Interviewer: The target is flavodoxin from Campylobacter: MSKIGVIYGSNGGDTKEVAEYIASKFDSEVIDVKDLSVDFFDKFDKFIFAASTHGHGELQKDFKAKLNVVAEASFINKTVALVGVGGQVKHPSTFIDGLVEFLPLIRGAKLVGASDVDGYKFTHSLALINGKFVGAAIDFKNDPEWKTRADKWVASVKGEF

The starting minibinder is: SIRERIKELFLRIVENFGDYFPPENVEEWYELFMKKKLKRYELKLGDLDKFLEDEDEDDDDDF

Backbone model:
Amino acid sequence: MSKIGVIYGSNGGDTKEVAEYIASKFDSEVIDVKDLSVDFFDKFDKFIFAASTHGHGELQKDFKAKLNVVAEASFINKTVALVGVGGQVKHPSTFIDGLVEFLPLIRGAKLVGASDVDGYKFTHSLALINGKFVGAAIDFKNDPEWKTRADKWVASVKGEF
Amino acid sequence: SIRERIKELFLRIVENFGDYFPPENVEEWYELFMKKKLKRYELKLGDLDKFLEDEDEDDDDDF
């Protein structure tokens, strides 16, 4: 498996911790989205985007500020997986909605890593399409077994990269 | 308009990933996508301080 570029957007560090844990399971380079430039996308053919969802279903602010950089890149012949970090208790009607903001931008990509709800309790998510999340869904604060959930996702998505 | 911008984003999603996992009820998904995105724009235009307070209530990544 070729090296993976892992990009995270994190306010308080929860998403950073999730991203770093997942990245440790791959040969990877990890960056904070604040440091993202288009050149990063030329270094790899495989990417993981890890971002939190806030308040009214918005993508994490630093990632949101860099979506123009994502839009400039070409993902033709590239594979992308998404990791959403969110709070199913505090924001049950917008759980990881922010992930859908990537979908109009990652043109040409093979999107991998769809996952099951697998016991999570929320009322609605835009990222849940035909019974599956479009990526990993991690509730860092409320799921004490989030590393086990991430391990299961990593084992599954490795076959798709 | 804001509505047209949001519709354009939806059409790009369908263009990029319509073959991978199109919503089984695409009209329902579109209406909720539109409703959620319009609500966010309306809140930003109406009261920035209140909108930021609601969004950053705990000041944590997972919310």

Designer: Every structure and outcome here comes from computation, not from measurement.

Interviewer: What happens in the first round, with I13M+W29T+D56Y+D61Y?

Designer: It ranks far worse, with no reliable pose. In the starting binder, Ile13 rests on the target's Leu103 and Pro104, while Trp29 covers its Leu126 and Ile129 and hydrogen-bonds to the Leu126 backbone. Threonine probably cannot replace that large ring, though four simultaneous mutations leave the cause open.

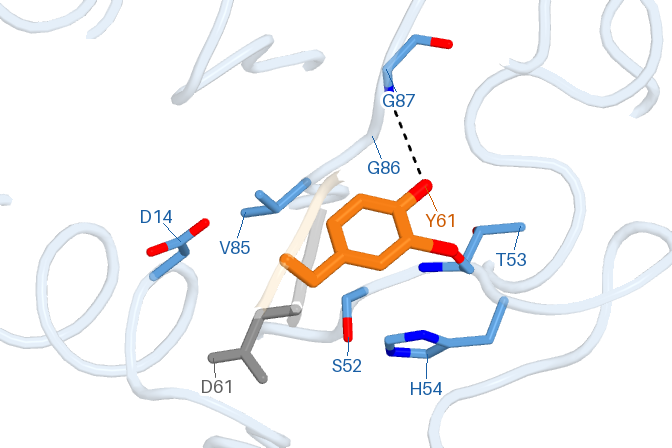
D61Y near the target's Thr53 and His54, with the old side chain gray, the new one orange and target residues blue. In every panel, a dashed line is a polar contact in that particular model; the description keeps to bonds found in a majority of the models.

Interviewer: And R12Y+F17A+D58E+D62E?

Designer: This falls far behind the starting design in the prediction. Originally, the binder's Arg12 touches target Pro104, and its Phe17 lies against target Leu103, Ile106 and Leu111. The variant has no dependable placement, so I cannot tell which change matters.

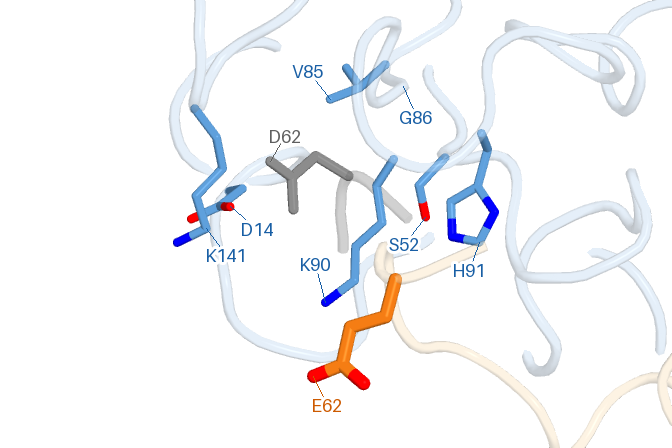
D62E overlaid on the earlier pose, near target Gly86 and Lys90.

Interviewer: What about R40S alone?

Designer: It ranks about the same, so the starting design remains the current lead. The binder's arginine leans on target His56 and Glu58, whereas serine hydrogen-bonds to Glu58. One interaction may make up for the other.

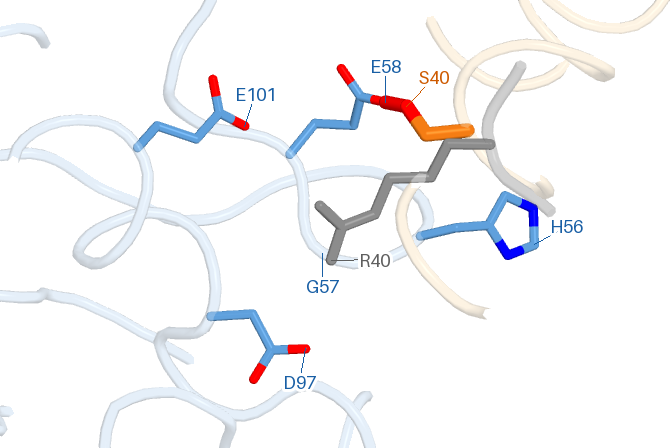
R40S beside target His56 and Glu58.

Interviewer: And F17P?

Designer: It is predicted to destabilize the complex severely, leaving no credible pose. The binder loses the ring that meets target Leu103, Ile106 and Leu111. Proline also restricts the backbone and lacks an amide hydrogen, so it may distort this loop.

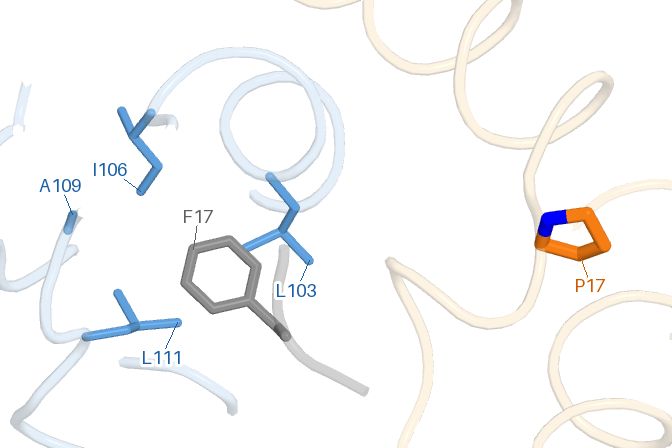
F17P overlaid on the earlier pose, facing target Leu103, Ile106 and Leu111.

Interviewer: How does F17H+P22V+E24Q+R40K fare?

Designer: Far worse in the ranking, again without a trustworthy pose. Histidine brings polarity to the binder position facing that hydrophobic patch, while valine loosens the backbone at position 22. Neither effect is tested separately.

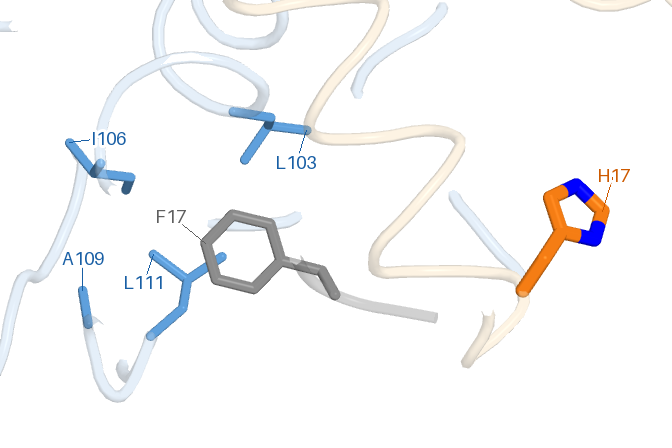
F17H overlaid on the earlier pose, near target Ile106 and Leu111.

Interviewer: What does L9Q do?

Designer: It ranks better and becomes the current lead. Leucine in the binder's first helix presses against target Pro104, which glutamine only grazes. Elsewhere, binder Arg40 gains a salt bridge to target Glu101, and binder Phe51 leaves target His56. The benefit may come from this repositioning, since the local contact does not explain it.

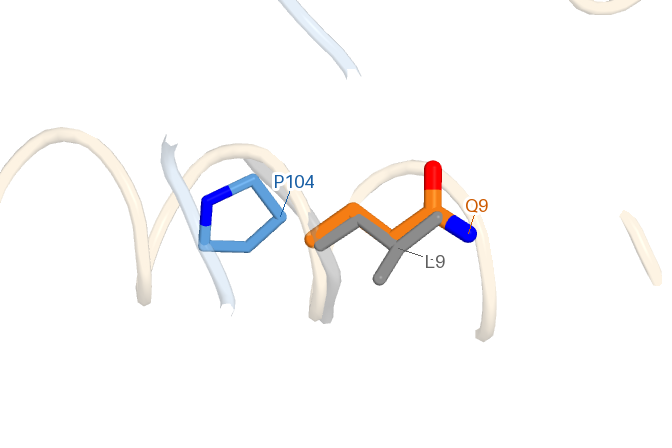
L9Q next to target Pro104.

Interviewer: Next is G18P+L32P+D62Y+F63Q.

Designer: That comes out ahead in the prediction, and all four carry forward. At the binder's tail, Phe63 only skims target Lys141, but Gln63 settles against target Thr53 and His91, hydrogen-bonding to His91 through backbone and also to Thr94. A polar side chain plausibly suits those neighbors.

Binder Pro32 meets target His124, Tyr62 makes only light contacts, and Pro18 makes no lasting ones. The binder's Trp29 and Phe33 also reach target Val100. The credit belongs to the set.

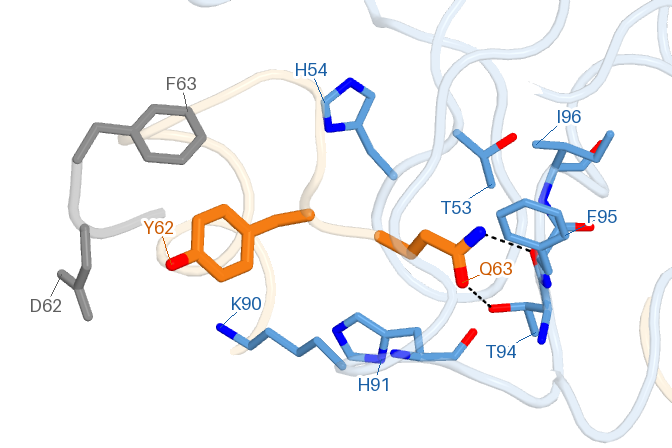
F63Q+D62Y near target Thr53, His91 and Thr94, with the old binder overlaid on the new pose.

Interviewer: And L52A+E55L+D56L+D61E?

Designer: It ranks level with the current lead, which stays. Binder Asp61 sits near the like charge of target Asp14, whereas Glu61 forms a salt bridge with target Lys90 and a backbone hydrogen bond with target His54. The other three new residues make no sustained contact. Binder Phe33 loses target Val100, perhaps offsetting the gain.

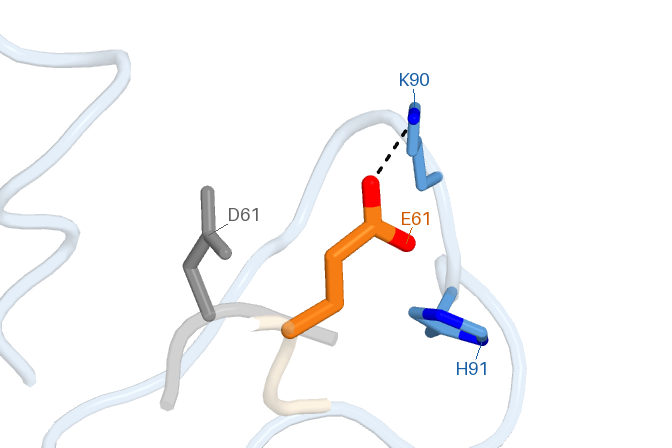
D61E near target Lys90 and His91, with the old binder overlaid on the new pose.

Interviewer: What comes of N16L+K36Q+D60N+Y62D?

Designer: It ranks worse and is dropped. Binder Asn16 hydrogen-bonds to the backbone of target Leu103 and Pro104. Leucine's side chain cannot, and simply rests on target Pro104 and Arg107. Binder Lys36 has a salt bridge to target Asp97 and hydrogen bonds to target His124 and the Ser93 backbone; glutamine's only polar link is a hydrogen bond to Asp97. These losses probably outweigh binder Asn60's new backbone bond to target Lys141.

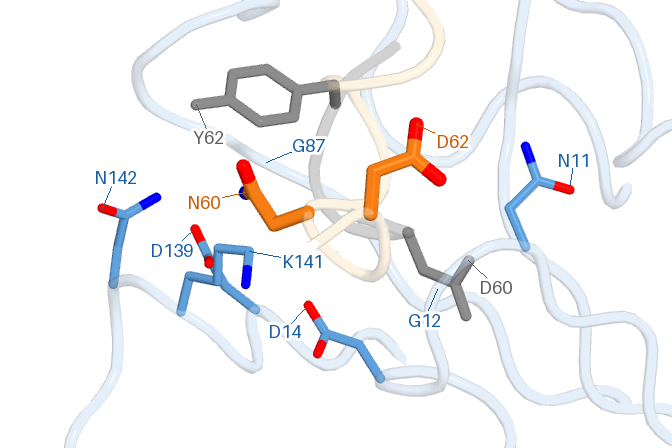
D60N+Y62D near target Asp14 and Lys141.

Interviewer: How about Q9E+F17A+D19E?

Designer: The combination is predicted to stabilize the complex and becomes the current lead. Binder Ala17 keeps only a faint touch on target Leu111, while binder Asn16 gains contact with target Ile106. Binder Glu19 brushes the surface, and Glu9 stays on target Pro104, despite the like charge of target Glu101 nearby. The contacts don't clearly explain the improvement.

Interviewer: Wasn't F17A in an earlier round?

Designer: Yes, with other mutations and a different parent. The ring is evidently dispensable here, which suggests proline's trouble lies in its backbone.

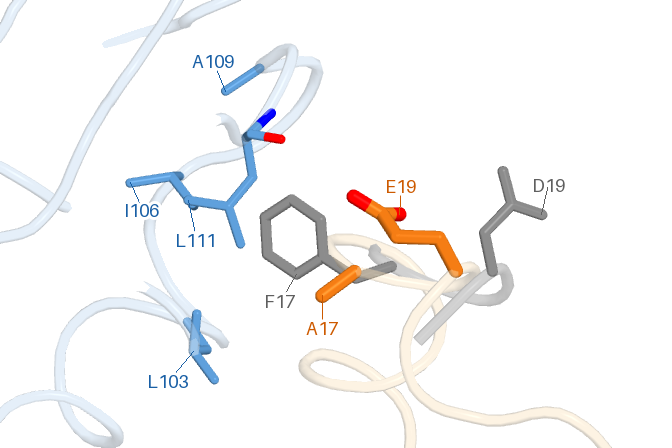
F17A+D19E near target Leu103, Ile106 and Leu111.

Interviewer: What of P22S+P32L+R40K+F51E?

Designer: The ranking is essentially unchanged, so these are not kept. Binder Lys40 retains arginine's hydrogen bond to the target's Gly57 backbone, but loses the His56 bond and the Glu101 salt bridge. Binder Lys37 loses that bridge too. Binder Leu32 shifts from target His124 to Leu126, and binder Tyr20 gains target Lys132. Gains and losses seem to balance.

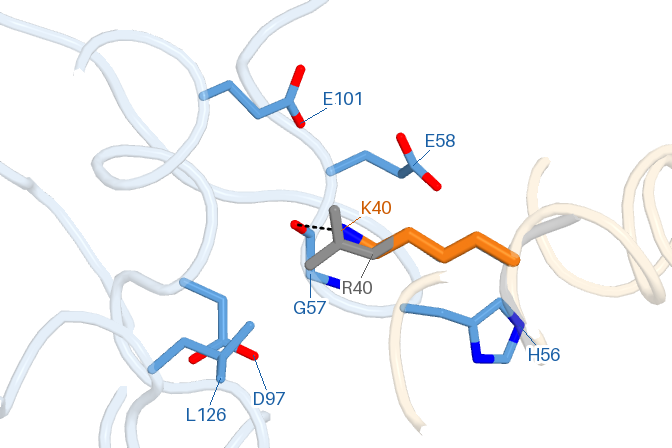
R40K near target Gly57, Glu58 and Glu101.

Interviewer: And E9D+R12Y+F51Y?

Designer: It comes out far behind in the prediction, with no convincing pose. In the current lead, Glu9 and Arg12 both lie against target Pro104, while Phe51 has no regular partner. Shorter aspartate or bulky tyrosine may upset that fit. Both variants containing R12Y fare badly, though neither isolates it.

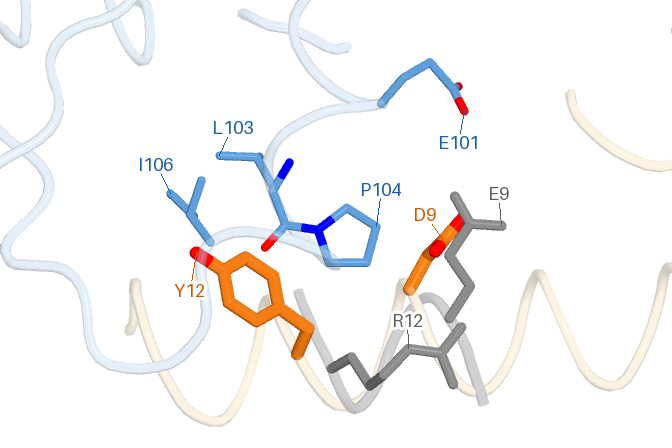
R12Y+E9D overlaid on the earlier pose, near target Glu101 and Pro104.

Interviewer: Where does N16I+Y20V+R40H+F51L land?

Designer: It ranks far worse, and its placement is uncertain. Isoleucine cannot make binder Asn16's side-chain hydrogen bonds, and valine offers much less surface than binder Tyr20, which spans target Ala114, Ile129 and Val134. I suspect those more than position 40, where serine and lysine have been tolerated.

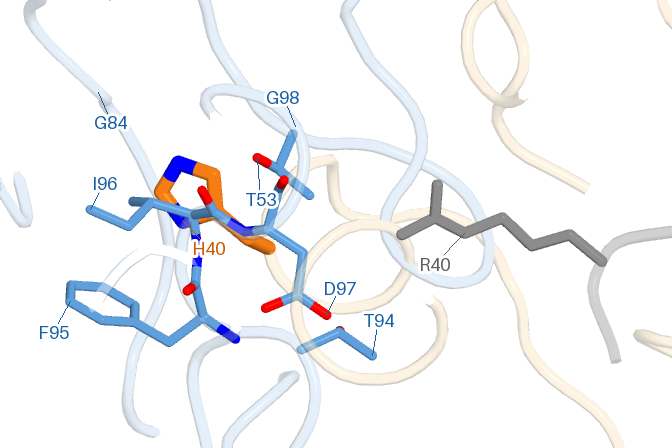
R40H overlaid on the earlier pose, near target Thr94 and Asp97.

Interviewer: Then E9V+N25Y+E55Y+D60Y?

Designer: These are predicted to destabilize the complex greatly, and no clear pose emerges. Binder Asn25 hydrogen-bonds to target Asn130, and binder Asp60 sits against target Gly12. Tyrosines might crowd either spot, but that is conjecture.

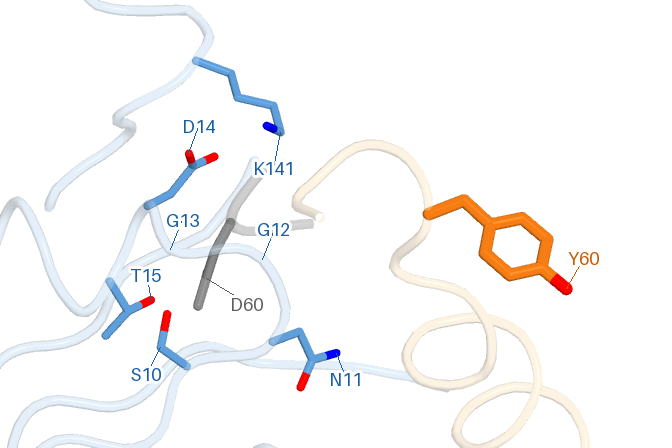
D60Y overlaid on the earlier pose, near target Gly12 and Asp14.

Interviewer: What about E9A+K36G+E55R+Y62F?

Designer: Far behind in the prediction, with no reliable arrangement. Glycine removes the binder lysine that links target Ser93, Asp97 and His124, and it may weaken the second helix. That makes K36G a likely, though unproven, cause.

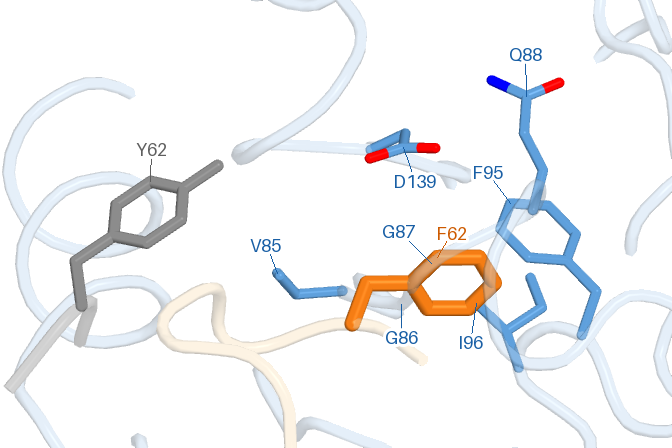
Y62F overlaid on the earlier pose, near target Gly86 and Gly87.

Interviewer: And D60T?

Designer: It ranks about even, so the current lead stands. Threonine removes the binder's negative charge near target Asp14, but only brushes target Gly12, where aspartate fits closely. The two effects may cancel.

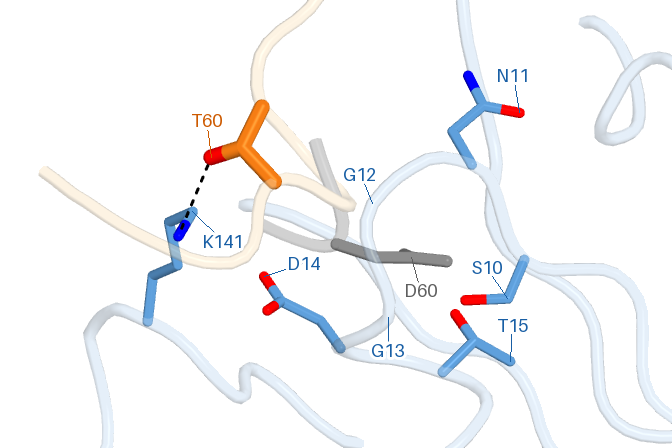
D60T near target Gly12, Asp14 and Lys141.

Interviewer: Which design is best overall?

Designer: The one from round ten, carrying L9E+F17A+G18P+D19E+L32P+D62Y+F63Q. It ranks far better than the start and has a confidently predicted interface: SIRERIKEEFLRIVENAPEYFPPENVEEWYEPFMKKKLKRYELKLGDLDKFLEDEDEDDDDYQ

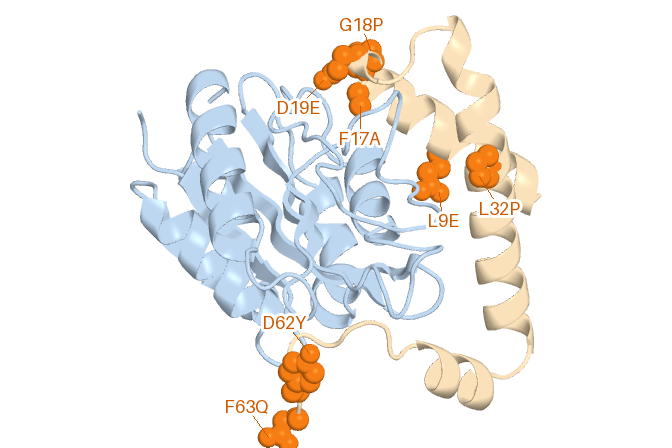
The whole final complex, with the target pale blue, the binder pale orange and side chains that differ from the start as orange spheres.

Interviewer: So what does this target want from a binder?

Designer: The predictions favor hydrophobic coverage supported by well-placed polar groups. Binder Ile13 covers target Leu103 and Pro104, while the aromatic Tyr20, Phe21, Trp29 and Phe33 together cover target Val100, Leu126, Ile129 and Val134. Binder Asn16 supplies hydrogen bonds to the target backbone, and Asn25 one to target Asn130. Binder Lys36 provides a long, positive side chain for target Asp97. Most of this evidence comes from combined mutations or contacts alone.

There is more freedom elsewhere. Binder position 9 does well with glutamine or glutamate, 17 can be small, and 40 tolerates losing its charge. The tail's contacts keep shifting, and extra ones there do not guarantee a gain.

The predictions most clearly discourage proline at binder position 17. More tentatively, they argue against tyrosine at 12, shrinking Tyr20 or Trp29, making Asn16 hydrophobic, or removing the charge of Lys36.